Designing a minibinder against a hemerythrin-like protein from Flexivirga

The site on this hemerythrin-like domain-containing protein from Flexivirga posed a problem of mixed chemistry. Its helices presented nonpolar side chains among polar and charged ones, so a binder had to cover the greasy parts while accommodating acids and bases close by.

The target sequence was: MSHTEMNTAQDLVTYLTDQHQQVKDLMPKVLDLADDQRREAFTRVRRMLAVHEALEQSTVHLLATTEVSPEEAAARVQEETAAESAISELESGDAMSPDFEAEYRALCSDVVDHAEHEEKEEFGQLTGDLTDQARAKVELAEQLQAGTGLMGESFKDMFASAHEQLRQLE

The starting minibinder was: QRPLLTYEEARAAIEARAAQLEGPMDQKKVDLFLDAARESPGDETRIDTYFDLFLAWFRHVRRKERAAQ

The predicted pose of the binder on its target:
């Protein structure tokens, strides 16, 4: 596990923006794989998204409700909740079907749009120094993304596991 | 696996949490987070998320009001 030092809200924004790029690079490649390799890649994407969104909800979206607006923060969380529903439907289907591929491409587009909303309308307005709790949350999120301590197989369960653990650090 | 909540259950959960707060309740902001939960009420984890946003805003407003006295 690499150690990350963060001192300011903009350091956290840089970290999350780098995660956005990683997800944008990884997600389209899932459809280039077949059978078990596709299913494994889809699992990795789901874990990354679940932990990433739980971290955002425990850090930047809380900051945004005061530094941007309650409406902006609620809108981002609504997008994340809608993504959970879309992912749950993908989880119940056949990963090799044309329906899966079409719905997965729509999810990829929605994730890109969501990331752009955050970077354009939310992240740039965040200021100030990070607390020790926020740094601890980033360190825990890195462990969870690697699979250490993350419970659940579905996106919904992985998200709930990450959310609960991050909330306990407050 | 966490159970899904109906809208009425989600509303009751948010209102119960809000009732424990000191100070006047800003119903418009409570309604904002209830409207968000209505579209995707989900389970208690989602209610916790929406309430945490409301709570951060509520505490911020109270701090500003105290600083202005």
């Amino acid at each position: 596990m690499s150690h990350t030092e963060m001192n300011t809200a903009q350091d956290l924004v840089t970290y999350l923006t780098d995660q956005h790029q990683q997800v944008k690079d990884l997600m389209p490649k899932v459809l280039d794989l077949a059978d078990d390799q596709r299913r494994e890649a889809f699992t990795r994407v789901r874990r990354m998204l679940a932990v990433h969104e739980a971290l955002e909800q425990s850090t930047v979206h809380l900051l945004a409700t005061t530094e941007v607006s309650p409406e902006e923060a609620a809108a981002r969380v609504q997008e994340e909740t809608a993504a959970e529903s879309a992912i749950s439907e993908l989880e119940s289907g056949d990963a090799m079907s044309p329906d899966f591929e079409a719905e997965y491409r729509a999810l990829c587009s929605d994730v890109v749009d969501h990331a752009e909303h955050e970077e354009k309308e939310e992240f740039g307005q965040l200021t100030g120094d990070l607390t020790d709790q926020a740094r601890a949350k980033v360190e825990l999120a890195e462990q969870l993304q690697a699979g250490t301590g993350l419970m659940g197989e579905s996106f919904k369960d992985m998200f709930a596991s990450a959310h609960e653990q991050l909330r306990q650090l407050e | 696996q966490r159970p899904l909540l109906t809208y009425e259950e989600a509303r009751a959960a948010i209102e119960a949490r809000a009732a424990q707060l000191e100070g006047p309740m800003d119903q418009k902001k409570v309604d904002l987070f209830l409207d968000a939960a209505r579209e995707s009420p989900g389970d208690e984890t989602r209610i916790d998320t929406y309430f945490d946003l409301f709570l951060a805003w509520f505490r911020h407003v109270r701090r500003k009001e105290r600083a202005a006295q």

All structures and outcomes described here were computed, and none was measured. Each variant was compared with the parent sequence, the best design up to that point.

The first variant was D48->V, in the binder's third helix. The aspartate had formed a salt bridge with target R167 while lying near the like charge of E164. The variant scored far below the parent, and the model could not place it with confidence. A branched, nonpolar side chain may have suited this charged corner poorly, but no reliable contacts were available to confirm that.

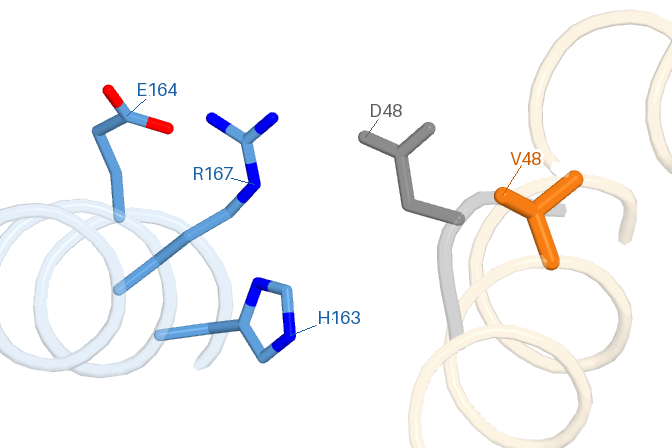
D48->V near target H163, E164 and R167, with the old side chain gray, the new one orange and target residues blue. Dashes in these pictures mark polar contacts in a single prediction; the text goes by what most predictions agree on, which may be fewer bonds.

D48->E lengthened the same acid, which had paired with target R167, by one methylene. This variant greatly outperformed the parent in silico and replaced it. Glutamate kept the salt bridge, remained near E164, and both packed and hydrogen-bonded with target H163, while binder T49 lost its own bond to that histidine. The longer reach may have seated the polar end more comfortably, although contacts also shifted elsewhere.

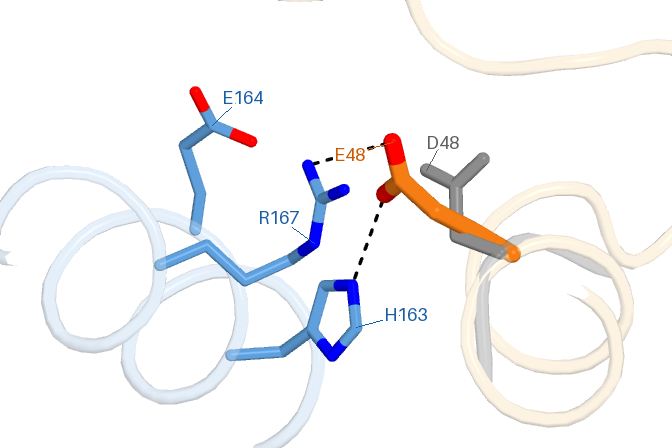
D48->E with target H163, E164 and R167.

T49->V exchanged a hydroxyl for a methyl on the next binder residue, which had hydrogen-bonded to target Q57 and rested against Q57 and V77. The replacement was predicted to strengthen binding and was carried forward. Valine packed against target Q57 and F159, and binder A36, R46 and Y50 gained contacts. A compact nonpolar group probably suited these surroundings well enough to outweigh the lost hydrogen bond.

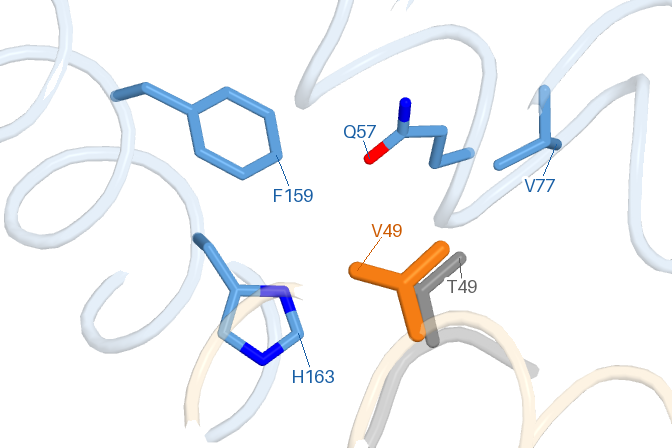
T49->V among target Q57, V77, F159 and H163.

In the binder's second helix, F33->L replaced a ring that lay against target P70. The calculation strongly disfavored it. Leucine only grazed target P70 and A74, and neighboring binder L32 lost its hold on both. The broad aromatic face had probably covered the proline and supported the packing around it.

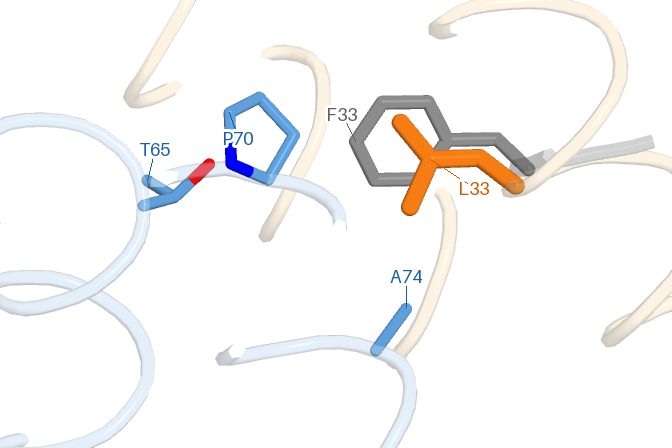
F33->L beside target T65, P70 and A74.

E48->N put a neutral amide in place of the binder glutamate that engaged target H163 and R167. The variant scored about level with the parent and was not adopted. Asparagine made no lasting target contact, but binder R2 and L4 picked up contacts with R167, which may have compensated. The salt bridge at position 48 thus appeared dispensable, and the contacts did not fully explain glutamate's advantage over aspartate.

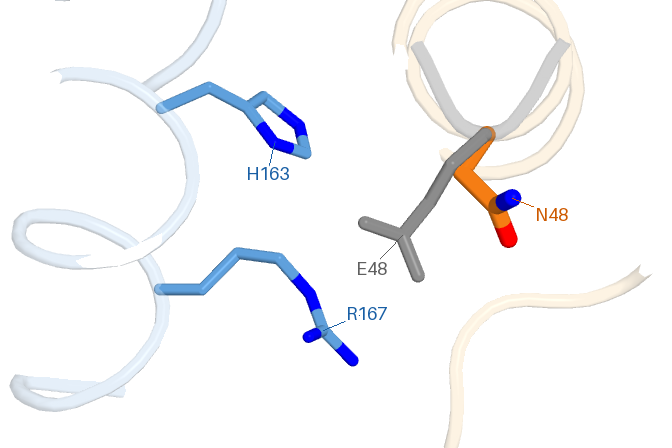
E48->N near target H163 and R167.

A56->V enlarged a third-helix alanine that had been just within reach of target L62, T65 and T66. Predicted binding was essentially unchanged, so alanine stayed. Valine did pack against L62, suggesting that there was room here but little to gain by filling it.

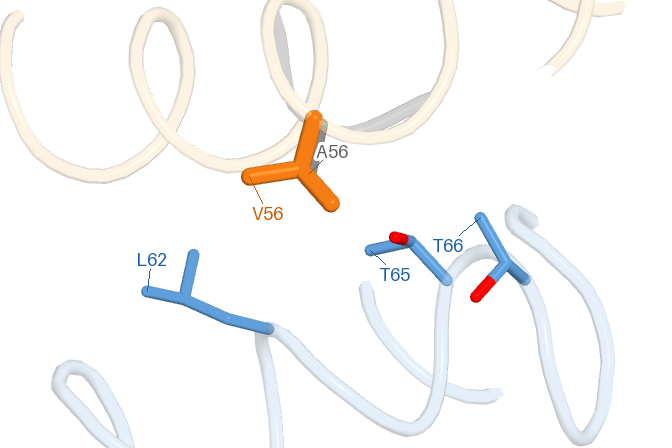
A56->V facing target L62, T65 and T66.

K29->L removed a second-helix lysine that lay on target P70 and formed a salt bridge with E71. It underperformed the parent in silico. Leucine touched both residues but offered no charge, so the lost ion pair was the likely cost.

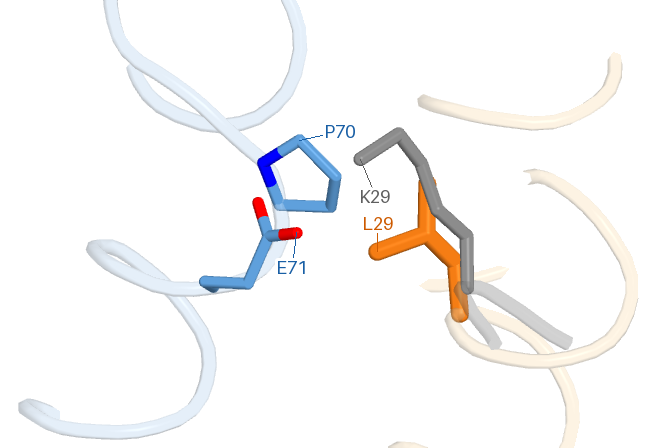
K29->L with target P70 and E71.

R46->L altered a third-helix arginine that packed against target T81, E84 and F159 and paired its charge with E84. The calculation predicted much weaker binding. Leucine retained T81 and F159 but no longer reached E84, and the salt bridge from binder D43 to target K156 also disappeared. Arginine had probably served twice, with its stem packing and its tip answering the acid.

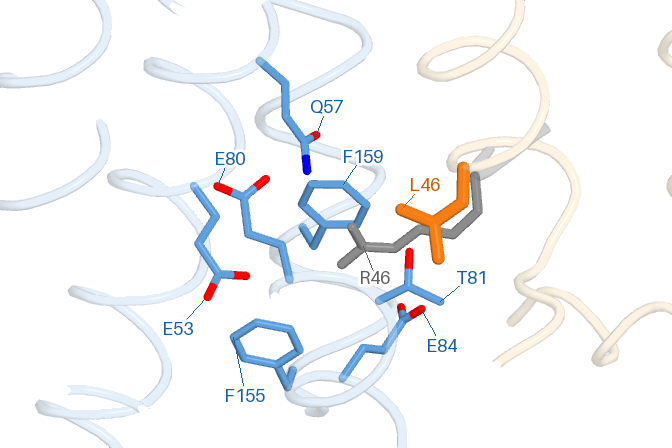
R46->L amid target residues including T81, E84 and F159.

L32->Q introduced an amide where the binder's second helix had covered target P70, E71 and A74. This variant fell far below the parent in the scoring. Glutamine touched only E71, which suggested that the proline and alanine needed a hydrocarbon partner.

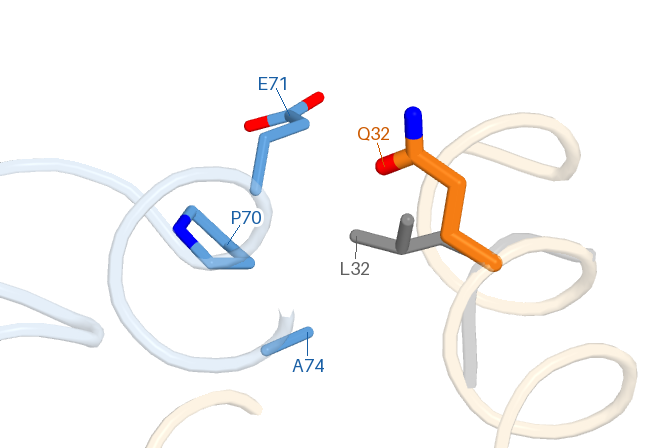
L32->Q against target P70, E71 and A74.

E48->W set a large ring where the binder glutamate had bonded to target H163 and R167. The replacement was disfavored by the calculation. Tryptophan lay against R167 without either polar interaction. Since asparagine had also given these up at no apparent cost, bulk or nonpolar character was the more plausible difficulty.

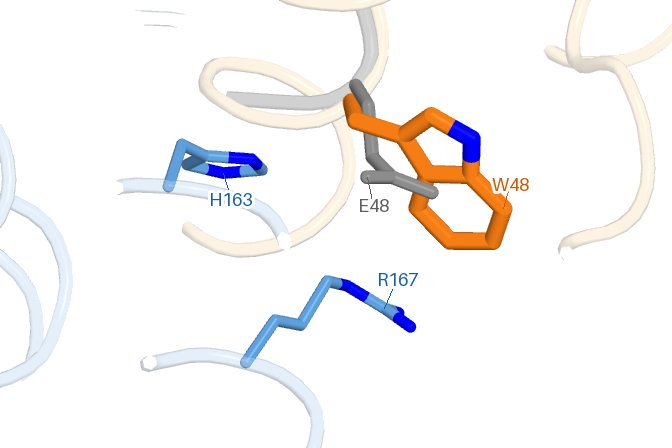
E48->W beside target H163 and R167.

V49->Y enlarged the binder valine that sat against target Q57 and F159. In silico it underperformed the parent by a wide margin. Tyrosine touched target Q57, H61 and V77 but not F159, while binder A36, D43 and R46 lost contacts with target Q78, K156 and E84, respectively. The ring was probably too large and disturbed the fit around it.

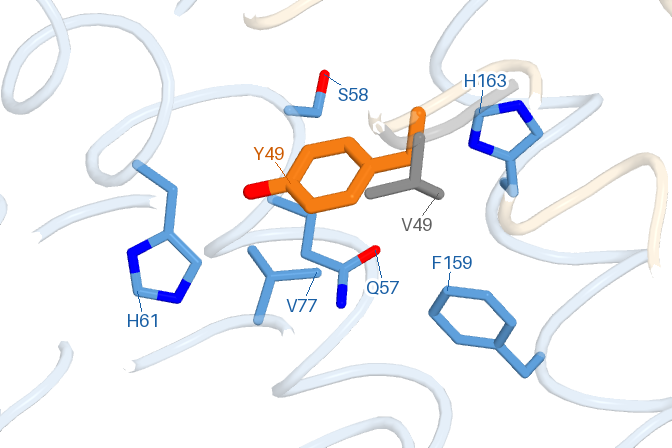
V49->Y among target residues including Q57, H61, V77 and F159.

Y50->L replaced a third-helix tyrosine that packed on target V77 and Q78 and hydrogen-bonded to T81. The variant scored below the parent. Leucine made only glancing contact with V77, apparently lacking both the span to cover this stretch of helix and a hydroxyl for the threonine.

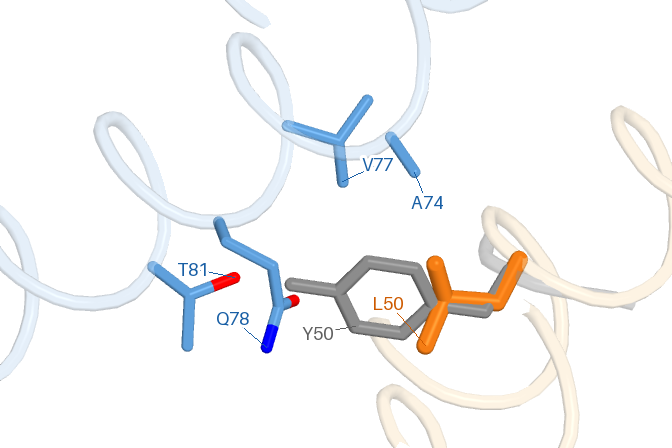
Y50->L opposite target A74, V77, Q78 and T81.

D52->Y changed the binder's other acid paired with target R167. It was predicted to weaken binding. Tyrosine both packed against and hydrogen-bonded to the arginine, but these neutral contacts seemed a poorer match than an opposite charge.

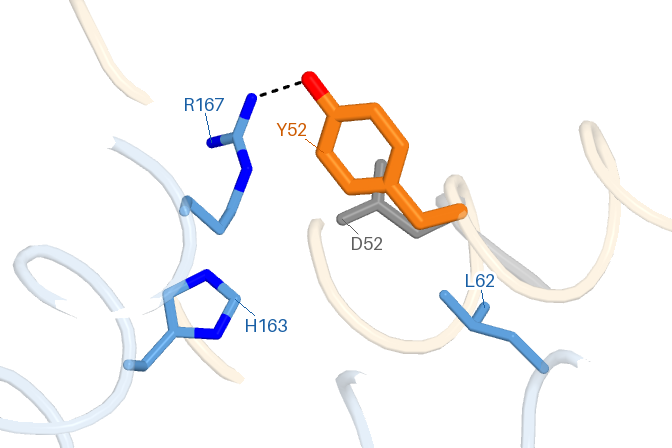
D52->Y near target L62, H163 and R167.

W57->I shrank a third-helix tryptophan that rested on target P70. The calculation disfavored this heavily. Isoleucine still touched P70 and added T65, yet binder K29 lost its salt bridge to target E71, binder F33 left P70, and binder L53 left target A73. The indole had probably braced this whole end of the interface.

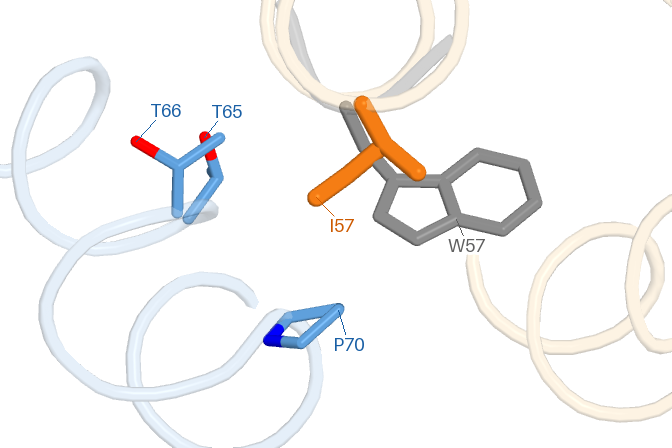
W57->I with target T65, T66 and P70.

R46->Y placed an aromatic residue where the binder arginine had spanned target T81, E84 and F159. The variant scored far below the parent. Tyrosine touched all of these and E80 as well, but formed no salt bridge, and binder Y50 lost its hydrogen bond to T81. Broader packing apparently could not substitute for a positive charge.

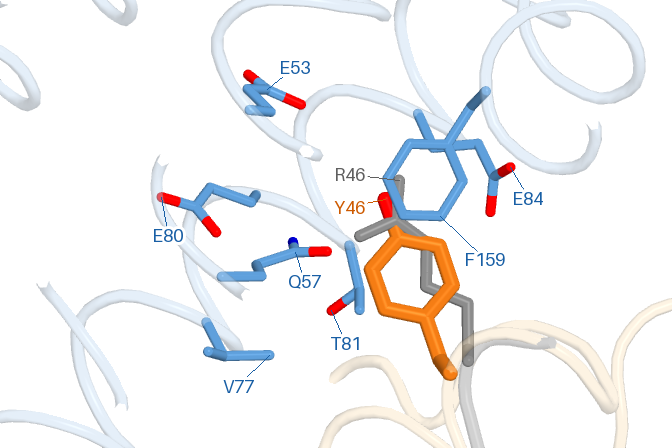
R46->Y amid target residues including E80, T81, E84 and F159.

R46->I tried a short, branched side chain in place of that arginine and its ion pair with target E84. Binding was predicted to weaken sharply. Isoleucine reached only target F159, and binder D43 again lost its pairing with target K156. All the replacements at this position had removed the charge beside E84, making that the likeliest shared cause.

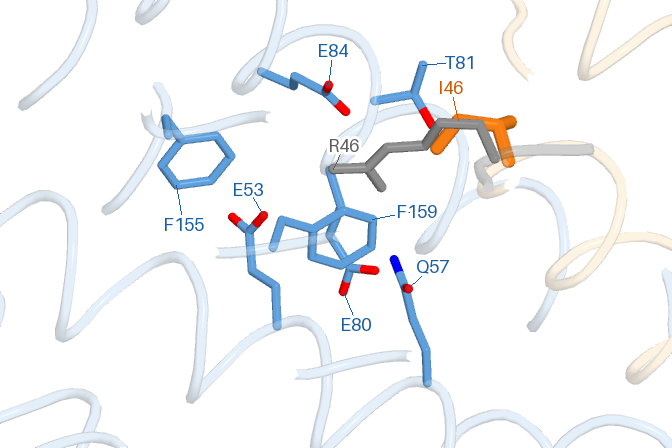
R46->I amid target residues including T81, E84 and F159.

The best design overall carried D48->E/T49->V. It scored far above the starting minibinder, and its interface was modelled with confidence.

Its sequence was: QRPLLTYEEARAAIEARAAQLEGPMDQKKVDLFLDAARESPGDETRIEVYFDLFLAWFRHVRRKERAAQ

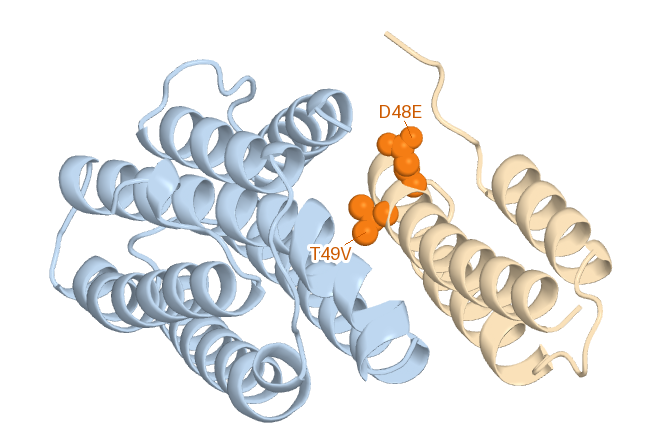
The final complex, with the target pale blue, the binder pale orange and side chains that differ from the start as orange spheres.

The predictions favored a binder that surrounded target P70 with nonpolar bulk, using leucine at binder position 32 and aromatic rings at 33 and 57. Toward the middle of the site, they favored a compact valine at 49 against target Q57 and F159, and tyrosine at 50 across target V77, Q78 and T81. Binder L53 and T45 also packed broadly against the target but were never varied, while position 56 accepted alanine or valine.

For the charged parts of the site, the calculations favored arginine at binder position 46 for target E84, lysine at 29 for target E71, and aspartate at 52 for target R167. Position 48 did best with glutamate or asparagine and less well with aspartate, valine or tryptophan. The changes they argued against were shrinking the aromatic residues, making 32 polar, crowding 49, and trading the charges at 29, 46 or 52 for neutral packing, even when the new side chain touched more of the target.